The target is a DUF1840 domain-containing protein from Inhella.

Target sequence: MLIAFRSKADADVLMLWGPAQEVLNALGRLPAPEGIFLPEHIGAALQALELALQQPPIEADAGTDSQDDDTLVTLRRRAWPVKSQLERALAMKVPVLWGPA

Starting binder: GEEEKDLDQMLNILKKTIKRMKKSPNWKKEKRRIRRRLERLLKAKKEDFPMELYPGGDPKTGVRFVFPPESPELTKKFIKKLLEALD

The two are predicted to dock like this:
Amino acid sequence: MLIAFRSKADADVLMLWGPAQEVLNALGRLPAPEGIFLPEHIGAALQALELALQQPPIEADAGTDSQDDDTLVTLRRRAWPVKSQLERALAMKVPVLWGPA
Amino acid sequence: GEEEKDLDQMLNILKKTIKRMKKSPNWKKEKRRIRRRLERLLKAKKEDFPMELYPGGDPKTGVRFVFPPESPELTKKFIKKLLEALD
């Protein structure tokens, strides 16, 4: 299932359902195939995302575990287009909707 | 399968956006930028995933998209199809 995040404030963001669920979870939402961030909800969503992205991986200078680092880097890369969209939507006082593209 | 169908849907949306970008005066510069990033994605294991397609440099009329990492074969097929759409 292809998901689109849409707002009047910024470009559409397209992603597959799997990545979209991860981004929605980080934004503090239960993963539903469609929904809305009202302008008054965006601040809390951005705060939840910042907390999720600020969890540093365990430093392992001699370690072999790179998969946990890849998970956080991957979340950061997948989330930033929606983060940018939400920030602009907050500034313009408009919602962000998501649903099947 | 289902993932391939979803990628074809994404590709169709991106092709429509590219068609609008071709009408923009900055298309030659944007085509070069997009081609370079897509070619890097074909060669690299860990690259920036989001790409931006902004007709005339206007984000409101554009689209961003994120590549799926789980299927390298489908990802390469999608990137090659997108490269063909630039021409």

Every structure and binding change here was predicted by computer, not measured in the lab.

The first candidate combined Y54F, P59R and R64Y. In the binder's loops, Tyr54 grazed target Ala11 and Pro59 shared a backbone hydrogen bond with it. Arg64, on the second strand, formed a salt bridge with target Asp10 and also contacted Ser84, Trp80 and Pro81. The predicted verdict was improved binding, and this became the working design. Tyr64 kept its backbone bonds to target Asp12 and Leu14 and nestled among Ala11, Val13, Trp80 and Pro81. Phe54 settled against target Ala11, while Arg59 took over the Asp10 bridge, despite lying near the positive Arg88. Together, they plausibly covered a hydrophobic patch without giving up the charge pair.

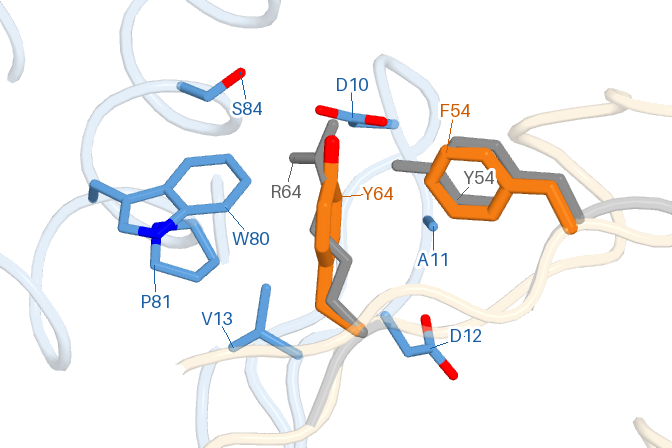
R64Y and Y54F near target Ala11, Trp80 and Pro81, with old side chains gray, new ones orange and target residues blue. Dashes in these pictures mark polar contacts in a single prediction; some don't hold up in repeat predictions, and the text doesn't count them.

Next came T17V in the first helix and E70N and S71H in a loop, all at positions without a steady target contact. Applied to the working design, they favored predicted binding and were carried forward. The new residues made no lasting contacts either, so the interface does not explain the gain.

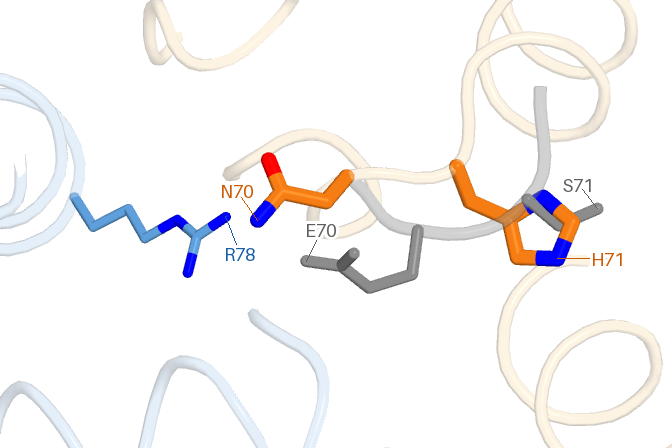
E70N and S71H beside target Arg78.

D48W, P50Q and Y64H replaced a loop aspartate paired with target Arg78, a first-strand proline resting on target Arg77 and Pro81, and the new tyrosine. In a word, the prediction was worse, and the working design stood. Trp48 lay against both target arginines, but Gln50 lost Arg77 and His64 lost Ala11 and Trp80. More polar side chains at 50 and 64 may suit this surface less well.

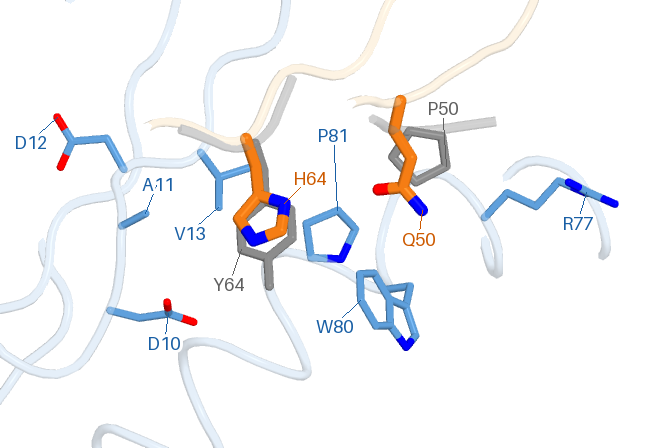
Y64H and P50Q near target Arg77, Trp80 and Pro81.

Another candidate carried L7G, K46F and G62D. Helical Leu7 leaned on target Leu16, while in the loops Lys46 brushed target Gln67 and Gly62 brushed Ala11 and Asp12. The set was classed as strongly reducing predicted affinity and was dropped. No reliable bound structure emerged. Glycine could have weakened the helix, or Asp62 could have been repelled by target Asp12.

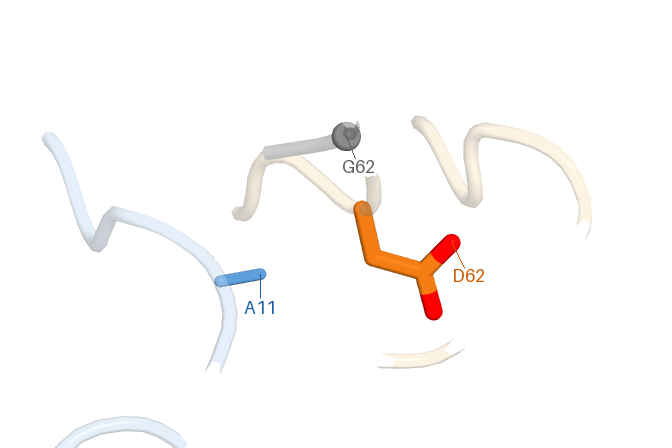
G62D beside target Ala11.

D6F, M10L and Y64W followed. In the first helix, Asp6 hydrogen-bonded to the backbone of target Met1 and touched Leu16, and Met10 rested on target Leu2 and Leu14. Tyr64 sat in its hydrophobic patch. The computed verdict was essentially unchanged binding, so nothing was adopted. Leu10 kept methionine's partners, Phe6 touched only target Met1, and Trp64 held its backbone bonds and target Val13 and Pro81. Some side-chain contacts here appear negotiable.

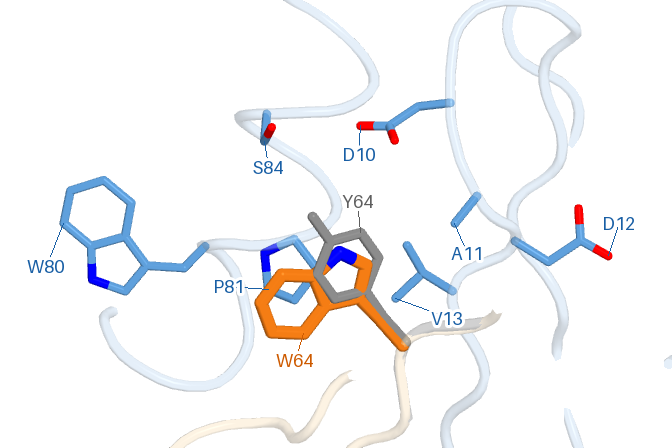
Y64W near target Val13, Trp80 and Pro81.

D6M, L7I and P50I altered the binder's contacts with target Met1, Leu16, Arg77 and Pro81. They heavily disfavored predicted binding and were discarded. Met6 lacked the hydrogen bond, Ile7 left target Leu16, and binder Met10 slipped off target Leu14, while Ile50 kept proline's partners. The previous candidate had tolerated the first two losses, so perhaps branched isoleucine unsettled the helix, or proline's rigidity was missed.

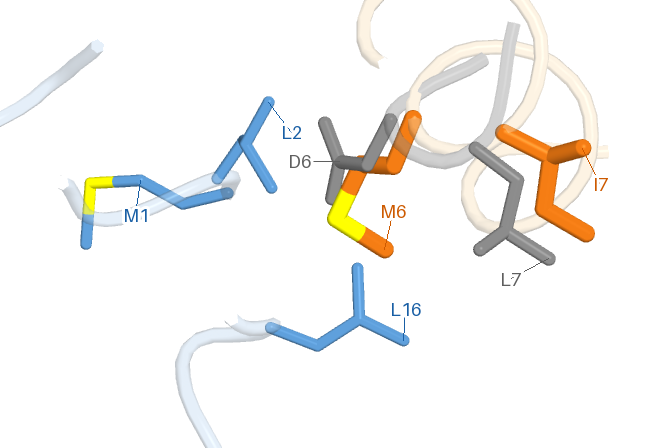
D6M and L7I near target Met1, Leu2 and Leu16.

Then came V63L, Y64F and P68V. Val63 lay against target Asp12 and Leu14, next to Tyr64's backbone bonds, and loop residue Pro68 skimmed target Leu16. The forecast was much worse, leaving the working design in place. Leu63 kept its partners and Val68 reached target Pro19, but Phe64 lost Ala11 and the backbone bond to Asp12. The pairing of binder and target strands may have frayed.

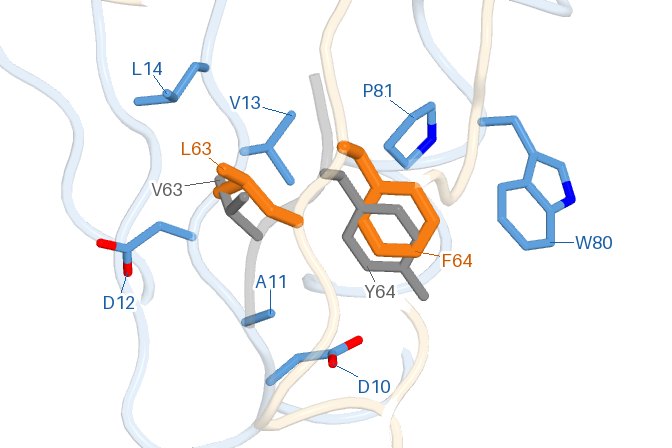
Y64F and V63L near target Asp12, Val13 and Leu14.

D48G, F49I and E73R changed the partner of target Arg78, a loop phenylalanine lying on target Arg77, and a third-helix glutamate with no steady contact. This candidate was classed as sharply lowering predicted affinity and was set aside. It could not be placed reliably on the target. Losing the flat ring against Arg77 is one possible cause, though no mutation was isolated.

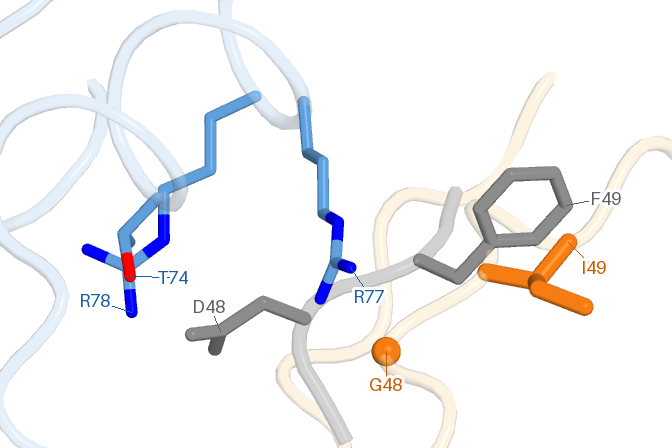
D48G and F49I near target Arg77 and Arg78.

In the candidate with L53I, R59G and P69S, first-strand Leu53 had no regular partner, Arg59 bridged to target Asp10, and loop residue Pro69 rested on target Pro19. The predicted verdict was greatly reduced binding, and none was kept. Ile53 reached target Pro81, Gly59 bonded to the Ala11 backbone, and Ser69 hydrogen-bonded to Arg78. These additions apparently could not offset losses that included the Asp10 bridge.

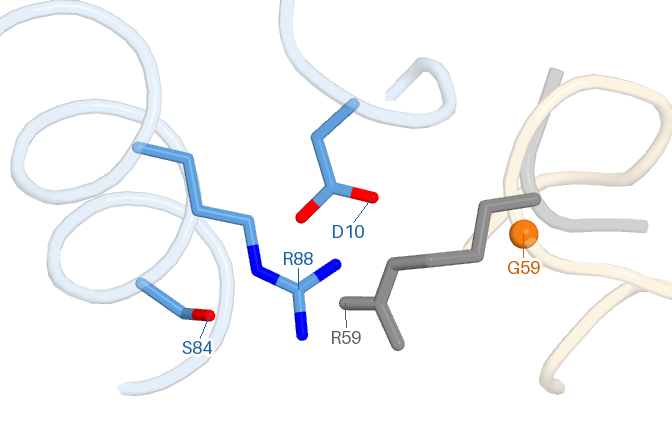
R59G near target Asp10, Ser84 and Arg88.

E52I was tested alone, at a first-strand position with no consistent target contact. It strongly disfavored modelled binding and was rejected. Ile52 gained a contact with target Trp80, while binder Leu7 lost Leu16. That hardly explains so large a drop; the glutamate may help the binder's own fold.

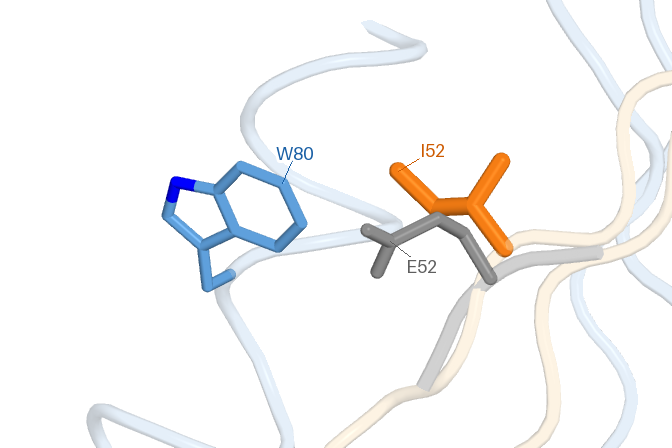
E52I beside target Trp80.

Q9H, D48N and F65G came next. Helical Gln9 touched target Leu2, Asp48 paired with Arg78, and second-strand Phe65 only grazed target Leu14. The prediction was far worse, so the working design stayed. His9 added target Ala101, Asn48 gave up the salt bridge, and Gly65 still skimmed Leu14. Glycine is a poor strand former, and removing the ring may have undermined the binder's sheet.

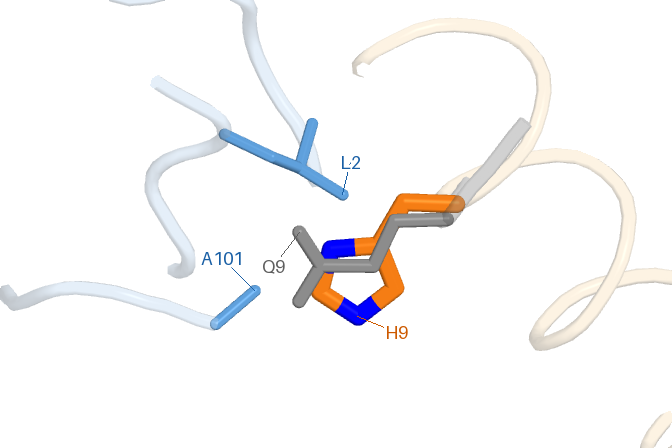
Q9H near target Leu2 and Ala101.

L14A, R59F and Y64F changed the binder's helical Leu14, which brushed the target's own Leu14, along with the Asp10 bridge and the tyrosine. The classification was a steep loss of predicted affinity, and the set was dropped. Phe64 retained all of tyrosine's partners this time, pointing suspicion elsewhere. Phe59 touched target Asp10 without complementing its charge, and Ala14 may have left a gap inside the binder.

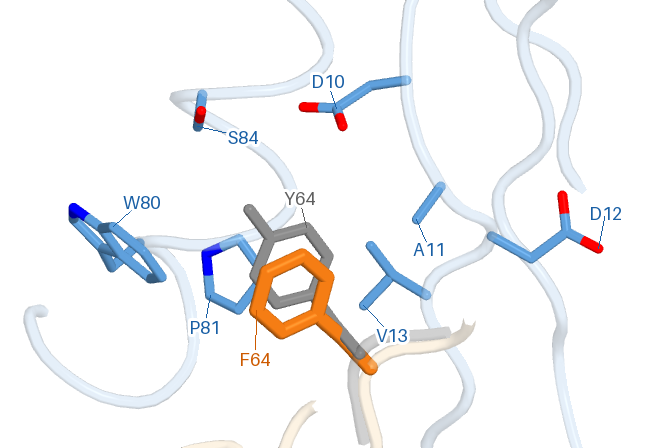
Y64F near target Ala11, Val13, Trp80 and Pro81.

D48N then appeared alone, removing the charge that paired with target Arg78. The computed verdict was roughly unchanged binding, and it was not adopted. Asn48 merely brushed target Arg77. The bridge seemed dispensable, perhaps because water competes well for exposed charges.

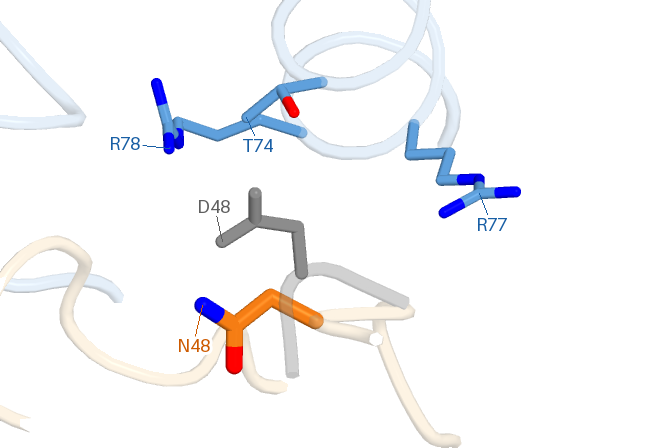
D48N near target Arg77 and Arg78.

E3K, R59D and V66L involved a helical glutamate without a steady partner, the Asp10 bridge, and a second-strand valine that bonded to the backbone of target Leu14 and touched Met15 and Arg78. They greatly disfavored predicted binding and were discarded. Leu66 preserved those contacts and Lys3 found none. Asp59 lost hold of the target, plausibly repelled by its Asp10.

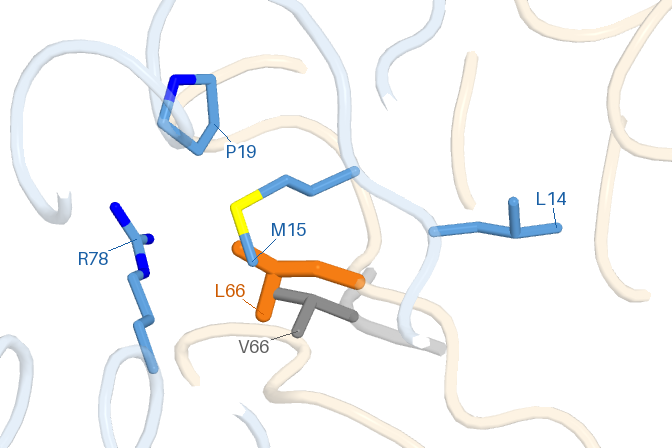
V66L near target Leu14, Met15 and Arg78.

D48G by itself stripped away the side chain paired with target Arg78. In a word, the prediction was better, and this became the working design. Gly48 only skimmed that arginine, so no new contact at this position explains the gain. Since asparagine had been neutral, glycine's backbone freedom may have relaxed the loop. The earlier D48G, F49I and E73R result thus probably owed more to the other mutations.

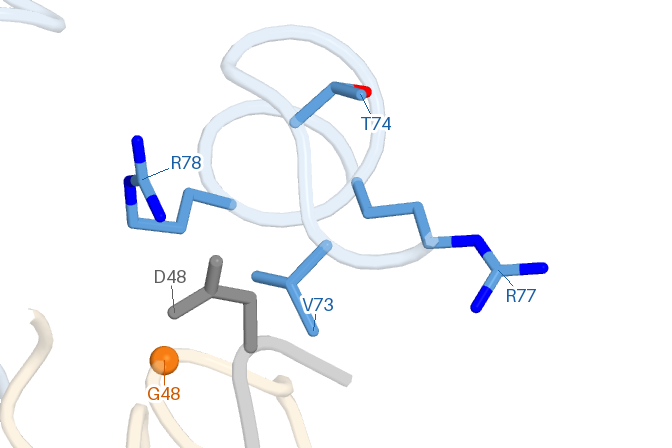
D48G near target Thr74, Arg77 and Arg78.

F49K, R59P and P69S replaced the ring on target Arg77, the Asp10 bridge, and a proline touching target Pro19 and Arg78. The set was classed as severely reducing predicted affinity and was not kept. With no dependable complex, the cause is uncertain, but Lys49 would bring positive charge toward target Arg77, and Pro59 cannot form a salt bridge.

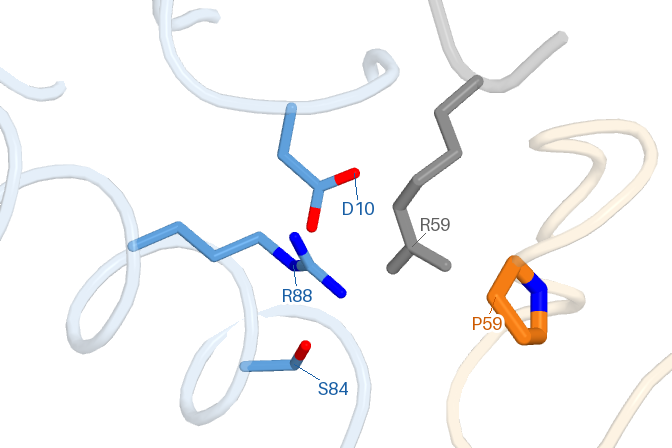
R59P laid onto the earlier design's pose, near target Asp10, Ser84 and Arg88.

The best design overall carried T17V, D48G, Y54F, P59R, R64Y, E70N and S71H. It was predicted to bind far better than the starting binder, with a confidently modelled interface.

Final binder: GEEEKDLDQMLNILKKVIKRMKKSPNWKKEKRRIRRRLERLLKAKKEGFPMELFPGGDRKTGVYFVFPPNHPELTKKFIKKLLEALD

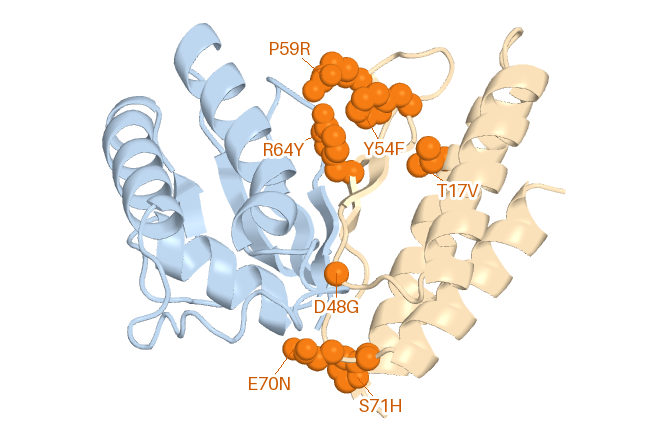
The whole final complex, with the target pale blue, the binder pale orange and side chains that differ from the start as orange spheres.

The predictions favor a binder that pairs its backbone, through positions 64 and 66, with target Asp12 and Leu14. They favor an aromatic residue at 64, with tyrosine best supported, over target Ala11, Val13, Trp80 and Pro81, and arginine at 59 facing target Asp10. Hydrophobic Leu7, Met10 and Ile13 on the binder's helix cover target Leu2, Leu14 and Leu16. Binder Phe49, Pro50, Val66 and Pro69 supply nonpolar surfaces for target Arg77, Pro81, Arg78 and Pro19. Most of these preferences rest on contacts and grouped mutations.

Single mutations give firmer guidance: the predictions favor glycine over a salt bridge at binder position 48, and glutamate over isoleucine at 52. More tentatively, they argue against replacing Phe49 or Arg59, putting glycine in the first helix or second strand, and placing like charges opposite target Asp10, Asp12 or Arg77.